The target is an IST1-like protein from Linum: MMLTSVAKVPARSSSSSRGKFEAMIGFFRGGGGWRNGSTCERAVTELQNRLRNLKKEREKRVQDRTGRIARFVDAGDVGAAFVAAEQIVREENAIRILELLYHSCEIVVANLTYIRGHSDCPREINKAVSTLAFAAPRCPDLLELWILRQLFFERYGEFYDVAAADAELEGFRGSCVDSEVARRLESRHARVPYPTTLAKVCAILHKDVGARDEELVPLDPEDLQQ

The starting design is an 82-residue minibinder: MKTVEEIVEEAEEKVKELGKEAEELGISKEKAAEKYFEAIDDAKAMVVEAVEASNKGKDEKDDEIYKALLKLAAIMMEGVMQ

The site is mostly helical. Binder helix 3 runs from target Arg42 across Ile147, Leu143 and Trp146 to the loop residue Pro140, while helix 2 meets target Gln150, Phe153 and Glu154. Every structure and binding effect described here is predicted by computation, not measured.

The first round tries Ala73Trp, and predicted affinity decreases sharply. The small helix 3 alanine sits against target Leu143 and Trp146, and with tryptophan no reliable pose emerges. There is probably no room for an indole ring.

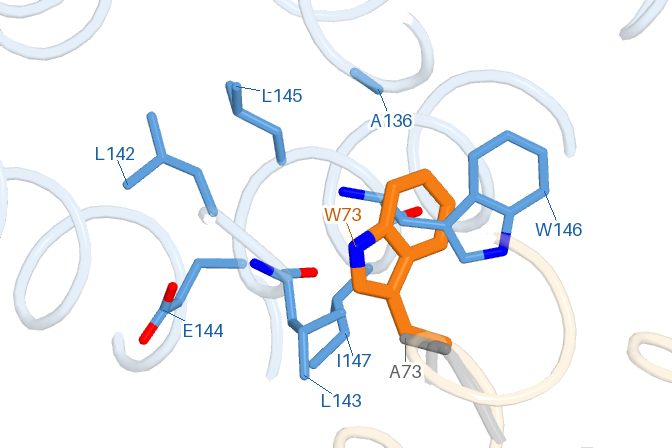
Ala73Trp overlaid on the earlier pose near target Leu143 and Trp146, with the old side chain gray, the new one orange and target residues blue. Throughout, dashed lines are the polar contacts of just the one model drawn; the text follows the consensus of the predictions, so the two can differ.

Leu69Ile, a turn earlier, ranks worse than the start. Both side chains touch target Ile147, but the binder shifts, bringing its Leu70 and Met77 against target Leu143. Branching next to the backbone may fit this helix less well, though the contacts do not settle it.

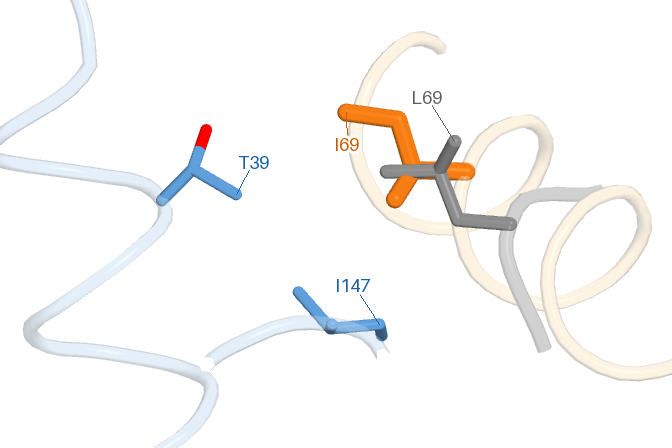
Leu69Ile beside target Thr39 and Ile147.

With Lys44Leu, on helix 2, the predicted effect is negative. Lysine forms a salt bridge with target Glu154. Leucine cannot, and in an altered pose it lies against target Met24, apparently a poor substitute for the original patch.

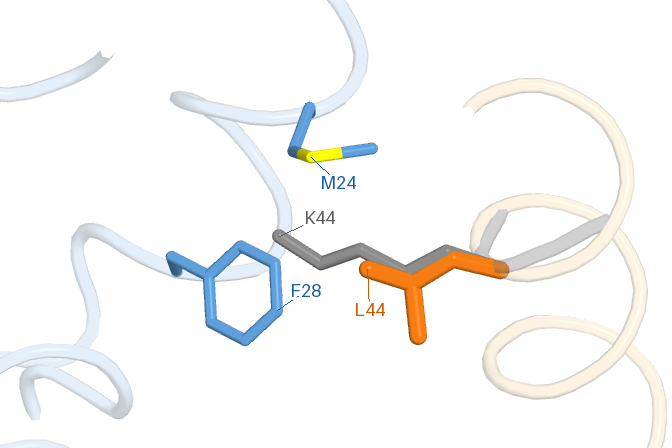
Lys44Leu near target Met24 and Phe28, with the old binder overlaid on the new pose.

Tyr66Ala greatly reduces predicted binding. The helix 3 tyrosine spans two target helices, touching Arg42, Ala43 and Glu46 on one and Ile147 on the other, and hydrogen bonds to Glu46. A methyl group presumably leaves that space empty, and the binder cannot be placed with confidence.

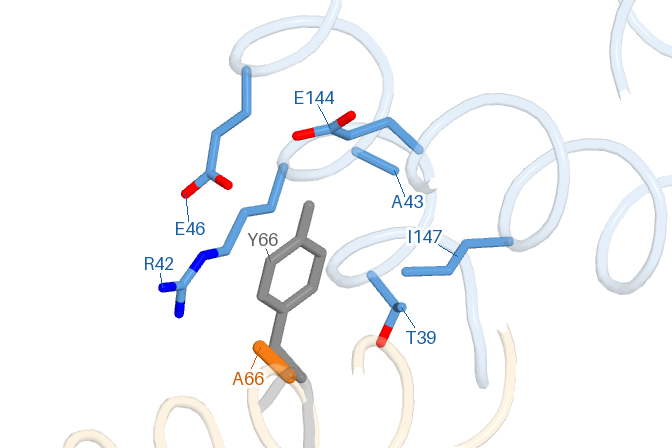
Tyr66Ala overlaid on the earlier pose, among target Arg42, Ala43, Glu46 and Ile147.

Asp63Gly ranks far worse. It removes the carboxylate that pairs with target Arg42, and the pose becomes uncertain. Glycine also tends to destabilize helices, so both charge and backbone may contribute.

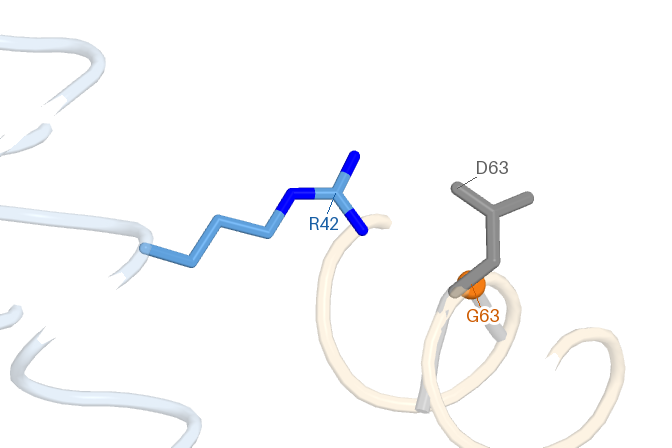
Asp63Gly overlaid on the earlier pose, opposite target Arg42.

Lys44Trp leaves predicted binding essentially unchanged. The salt bridge to target Glu154 goes, but the pose adjusts and the indole rests on target Gln150 and Leu151. Its broad face may compensate for the lost charge in a way leucine does not. The start remains the running best.

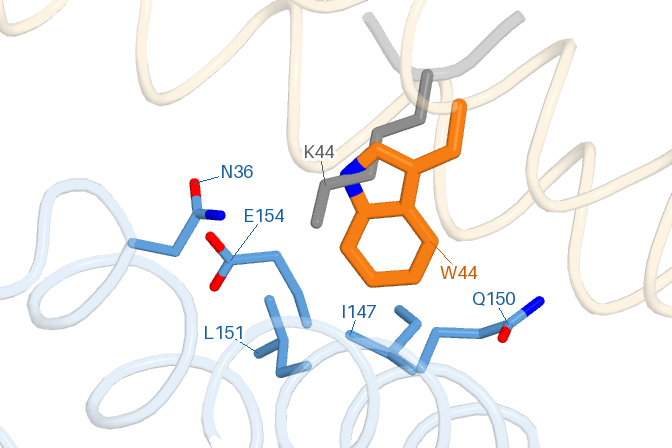
Lys44Trp with target Gln150, Leu151 and Glu154.

Glu49Asp improves predicted binding and becomes the running best. The helix 2 glutamate has no steady partner, whereas aspartate, one methylene shorter, forms a salt bridge with Arg35 in a target loop. As the pose shifts, binder Lys58 hydrogen bonds to target Ser38 and binder Lys44 meets target Gln150, so the benefit may be shared. Binder Tyr66 loses its hydrogen bond to target Glu46, which suggests that bond is dispensable.

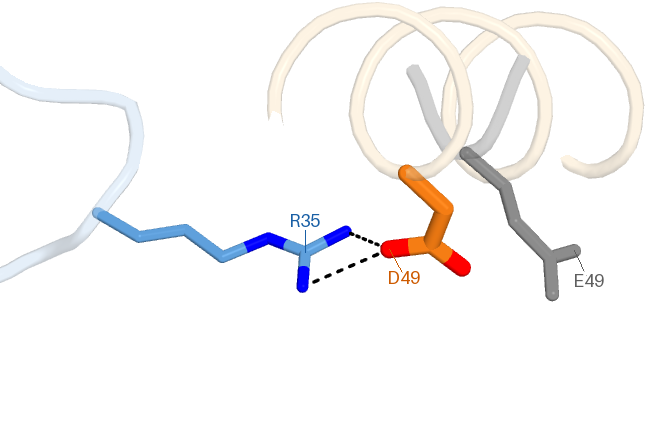
Glu49Asp beside target Arg35.

On this background, Asp62Leu has a strongly negative predicted effect. The helix 3 aspartate only grazes target Ser38 and Arg42, yet the leucine variant has no dependable pose. The contacts explain little here, although an acid may suit the surroundings of that arginine.

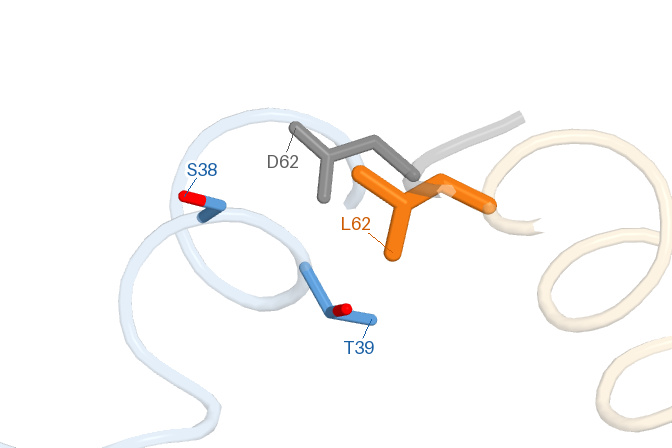
Asp62Leu overlaid on the earlier pose, near target Ser38 and Thr39.

Predicted affinity decreases steeply with Tyr66Gln. Glutamine can hydrogen bond, but it lacks the flat ring that covers target Arg42, Ala43, Glu46 and Ile147, and no convincing complex results. Polarity alone seems insufficient.

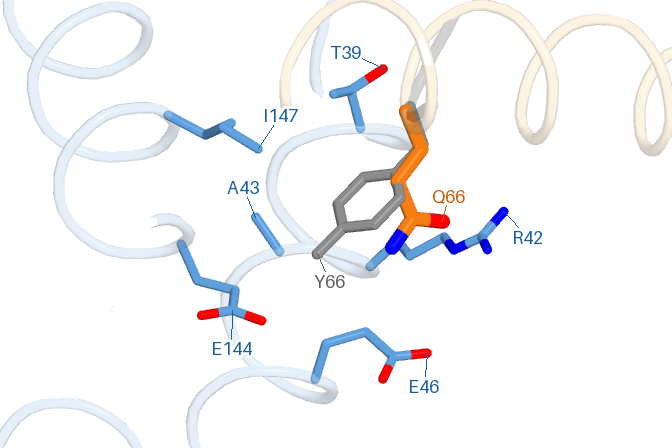
Tyr66Gln overlaid on the earlier pose, among target Arg42, Ala43, Glu46 and Ile147.

Lys44Leu, now alongside Asp49, ranks far worse than the running best. The residue leaves target Gln150, Leu151 and Glu154 for Phe21. In the shifted pose, binder Phe37 parts from target Gln150 and Phe153, and binder Asp49 from target Arg35. Leucine again appears unable to hold helix 2 in place.

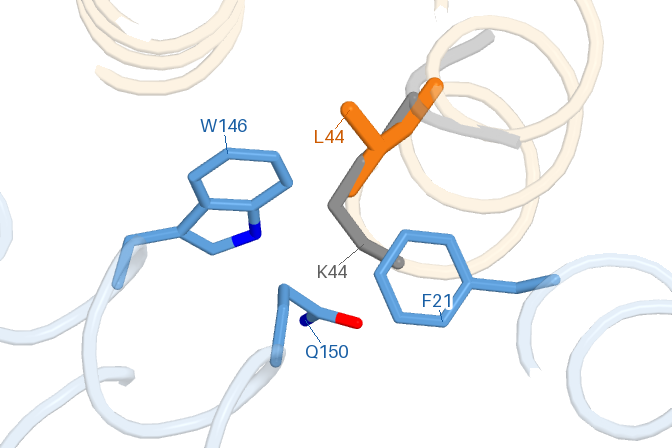
Lys44Leu with target Phe21, Trp146 and Gln150, the old binder overlaid on the new pose.

Phe37His reduces predicted binding. The helix 2 phenylalanine lies across target Arg149, Gln150 and Phe153, and the smaller, more polar histidine keeps only Gln150. The links from binder Asp49 and Lys58 to the target also disappear, so the larger ring may help position the whole binder.

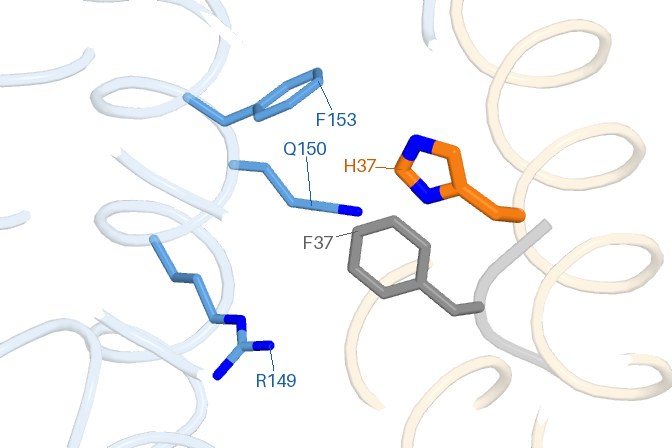
Phe37His with target Arg149, Gln150 and Phe153.

For Tyr66His, the predicted effect is large and negative. Tyrosine's contacts across the two target helices give way to an uncertain pose. Histidine is aromatic too, but probably too short or too polar for this space.

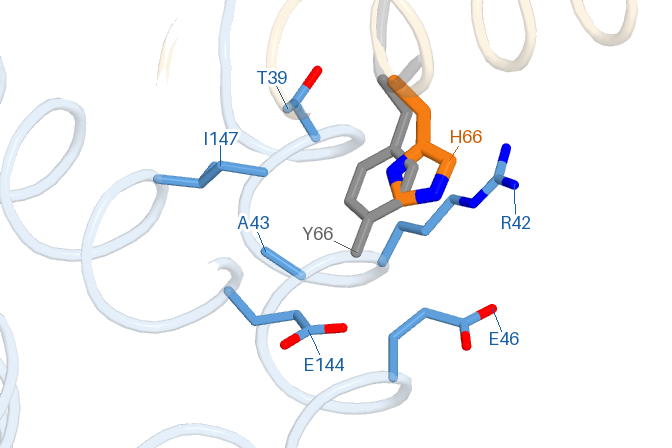
Tyr66His overlaid on the earlier pose, among target Arg42, Ala43, Glu46 and Ile147.

Met76Glu increases predicted affinity and is carried forward with Asp49. The helix 3 methionine simply leans on target Trp146. Glutamate hydrogen bonds to that tryptophan, touches target Gln150 and forms a salt bridge with target Arg12. The pose moves, and binder Phe37 exchanges target Gln150 and Phe153 for Arg12, which also pairs with binder Asp41. This edge of the site seems to suit a hydrogen bond acceptor with a negative charge.

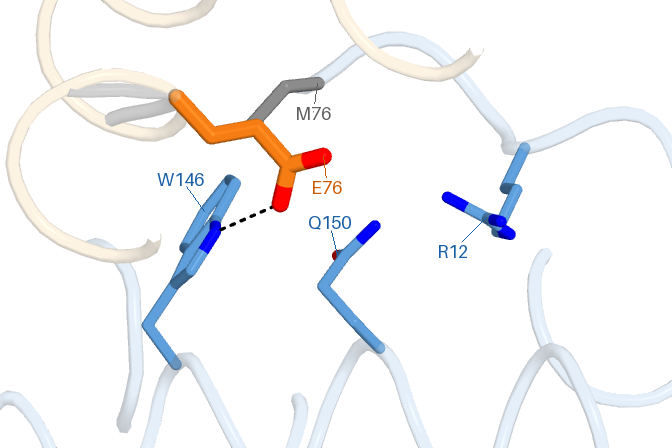
Met76Glu with target Arg12, Trp146 and Gln150, the old binder overlaid on the new pose.

Next door, Met77Arg ranks worse. Arginine keeps methionine's contacts with target Pro140 and Trp146 and adds a hydrogen bond to the proline's backbone. That may not repay the cost of putting a charge in a nonpolar patch. Binder Lys44 also ends up near target Arg12, a possible repulsion.

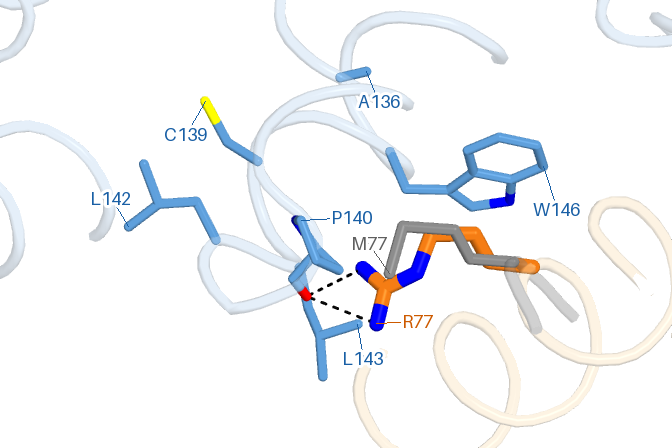
Met77Arg among target Pro140, Leu143 and Trp146.

Predicted binding is much reduced by Tyr66Leu. Leucine still touches target Arg42 and Ala43 but misses Glu46 and Ile147. Farther along helix 3, binder Ala74, Val80 and Met81 lose contacts, despite a new salt bridge from binder Asp59 to target Arg42. Hydrophobicity without tyrosine's reach appears inadequate.

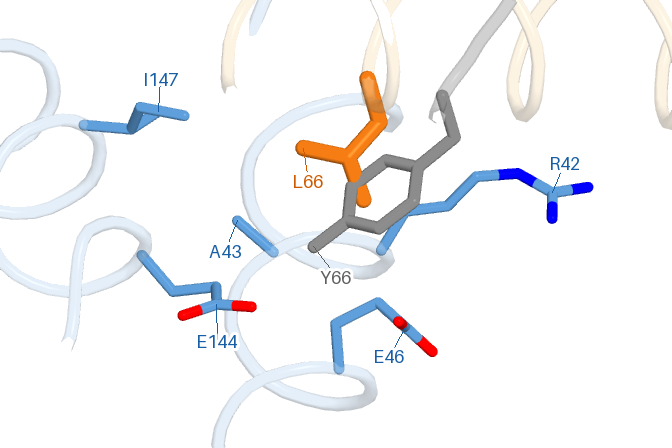
Tyr66Leu with target Arg42, Ala43, Glu46 and Ile147.

Glu38Phe has a positive predicted effect and joins the running best. The helix 2 glutamate makes no lasting contact, while phenylalanine settles against target Phe153, plausibly covering exposed aromatic surface. The pose shifts again: binder Phe37 and Asp41 leave target Arg12, and Phe37 lies on target Arg149 and Gln150, its backbone hydrogen bonding to the latter.

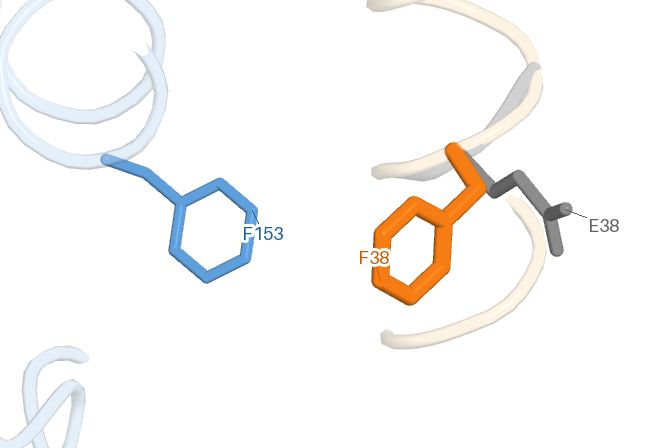
Glu38Phe beside target Phe153, with the old binder overlaid on the new pose.

Phe37His, retried beside Phe38, decreases predicted affinity. This time histidine keeps the contacts with target Arg149, Gln150 and Phe153 and adds a hydrogen bond to Gln150, so its own contacts do not explain the result. The cost may lie at binder Lys44, which loses target Leu151 and Glu154.

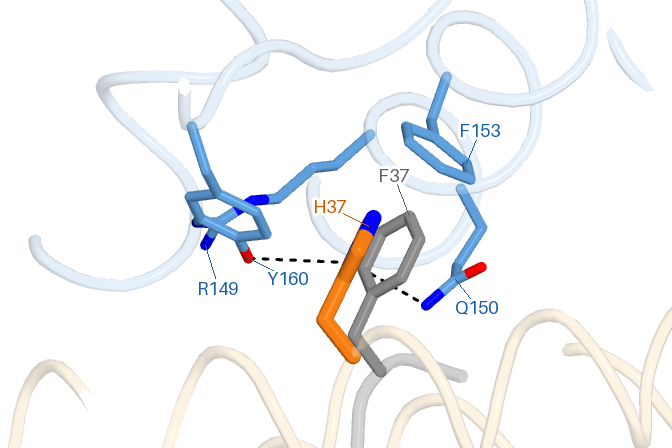
Phe37His with target Arg149, Gln150, Phe153 and Tyr160.

The best design overall is Glu38Phe/Glu49Asp/Met76Glu, which ranks far better than the start and has a confidently predicted interface: MKTVEEIVEEAEEKVKELGKEAEELGISKEKAAEKYFFAIDDAKAMVVDAVEASNKGKDEKDDEIYKALLKLAAIEMEGVMQ

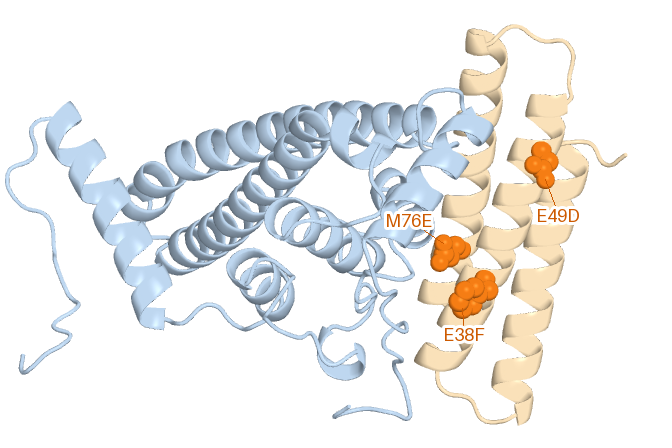
The final complex, with the target pale blue, the binder pale orange and the Glu38Phe/Glu49Asp/Met76Glu side chains as orange spheres.

The predictions favor a binder whose helix 3 lays a closely fitted nonpolar face along target Pro140, Leu143, Trp146 and Ile147. On the binder, that means leucine at 69, a small residue at 73 and methionine at 77, with tyrosine at 66 spanning the two target helices. On helix 2, they favor phenylalanines at 37 and 38 around target Phe153, and a residue at 44 that stays by target Leu151, either lysine paired with target Glu154 or, on the starting background, tryptophan.

Around that core, the predictions favor acids facing the target's arginines. In the final model, binder Asp49 and Glu52 pair with target Arg35, binder Asp63 with target Arg42, and binder Glu76 with target Arg149. The binder changes to avoid are a bulky ring at 73, smaller replacements for Tyr66, glycine at 63, leucine at 44 or 62, isoleucine at 69, histidine at 37 and arginine at 77. As those last two show, an extra hydrogen bond need not improve predicted binding where a nonpolar side chain already fits.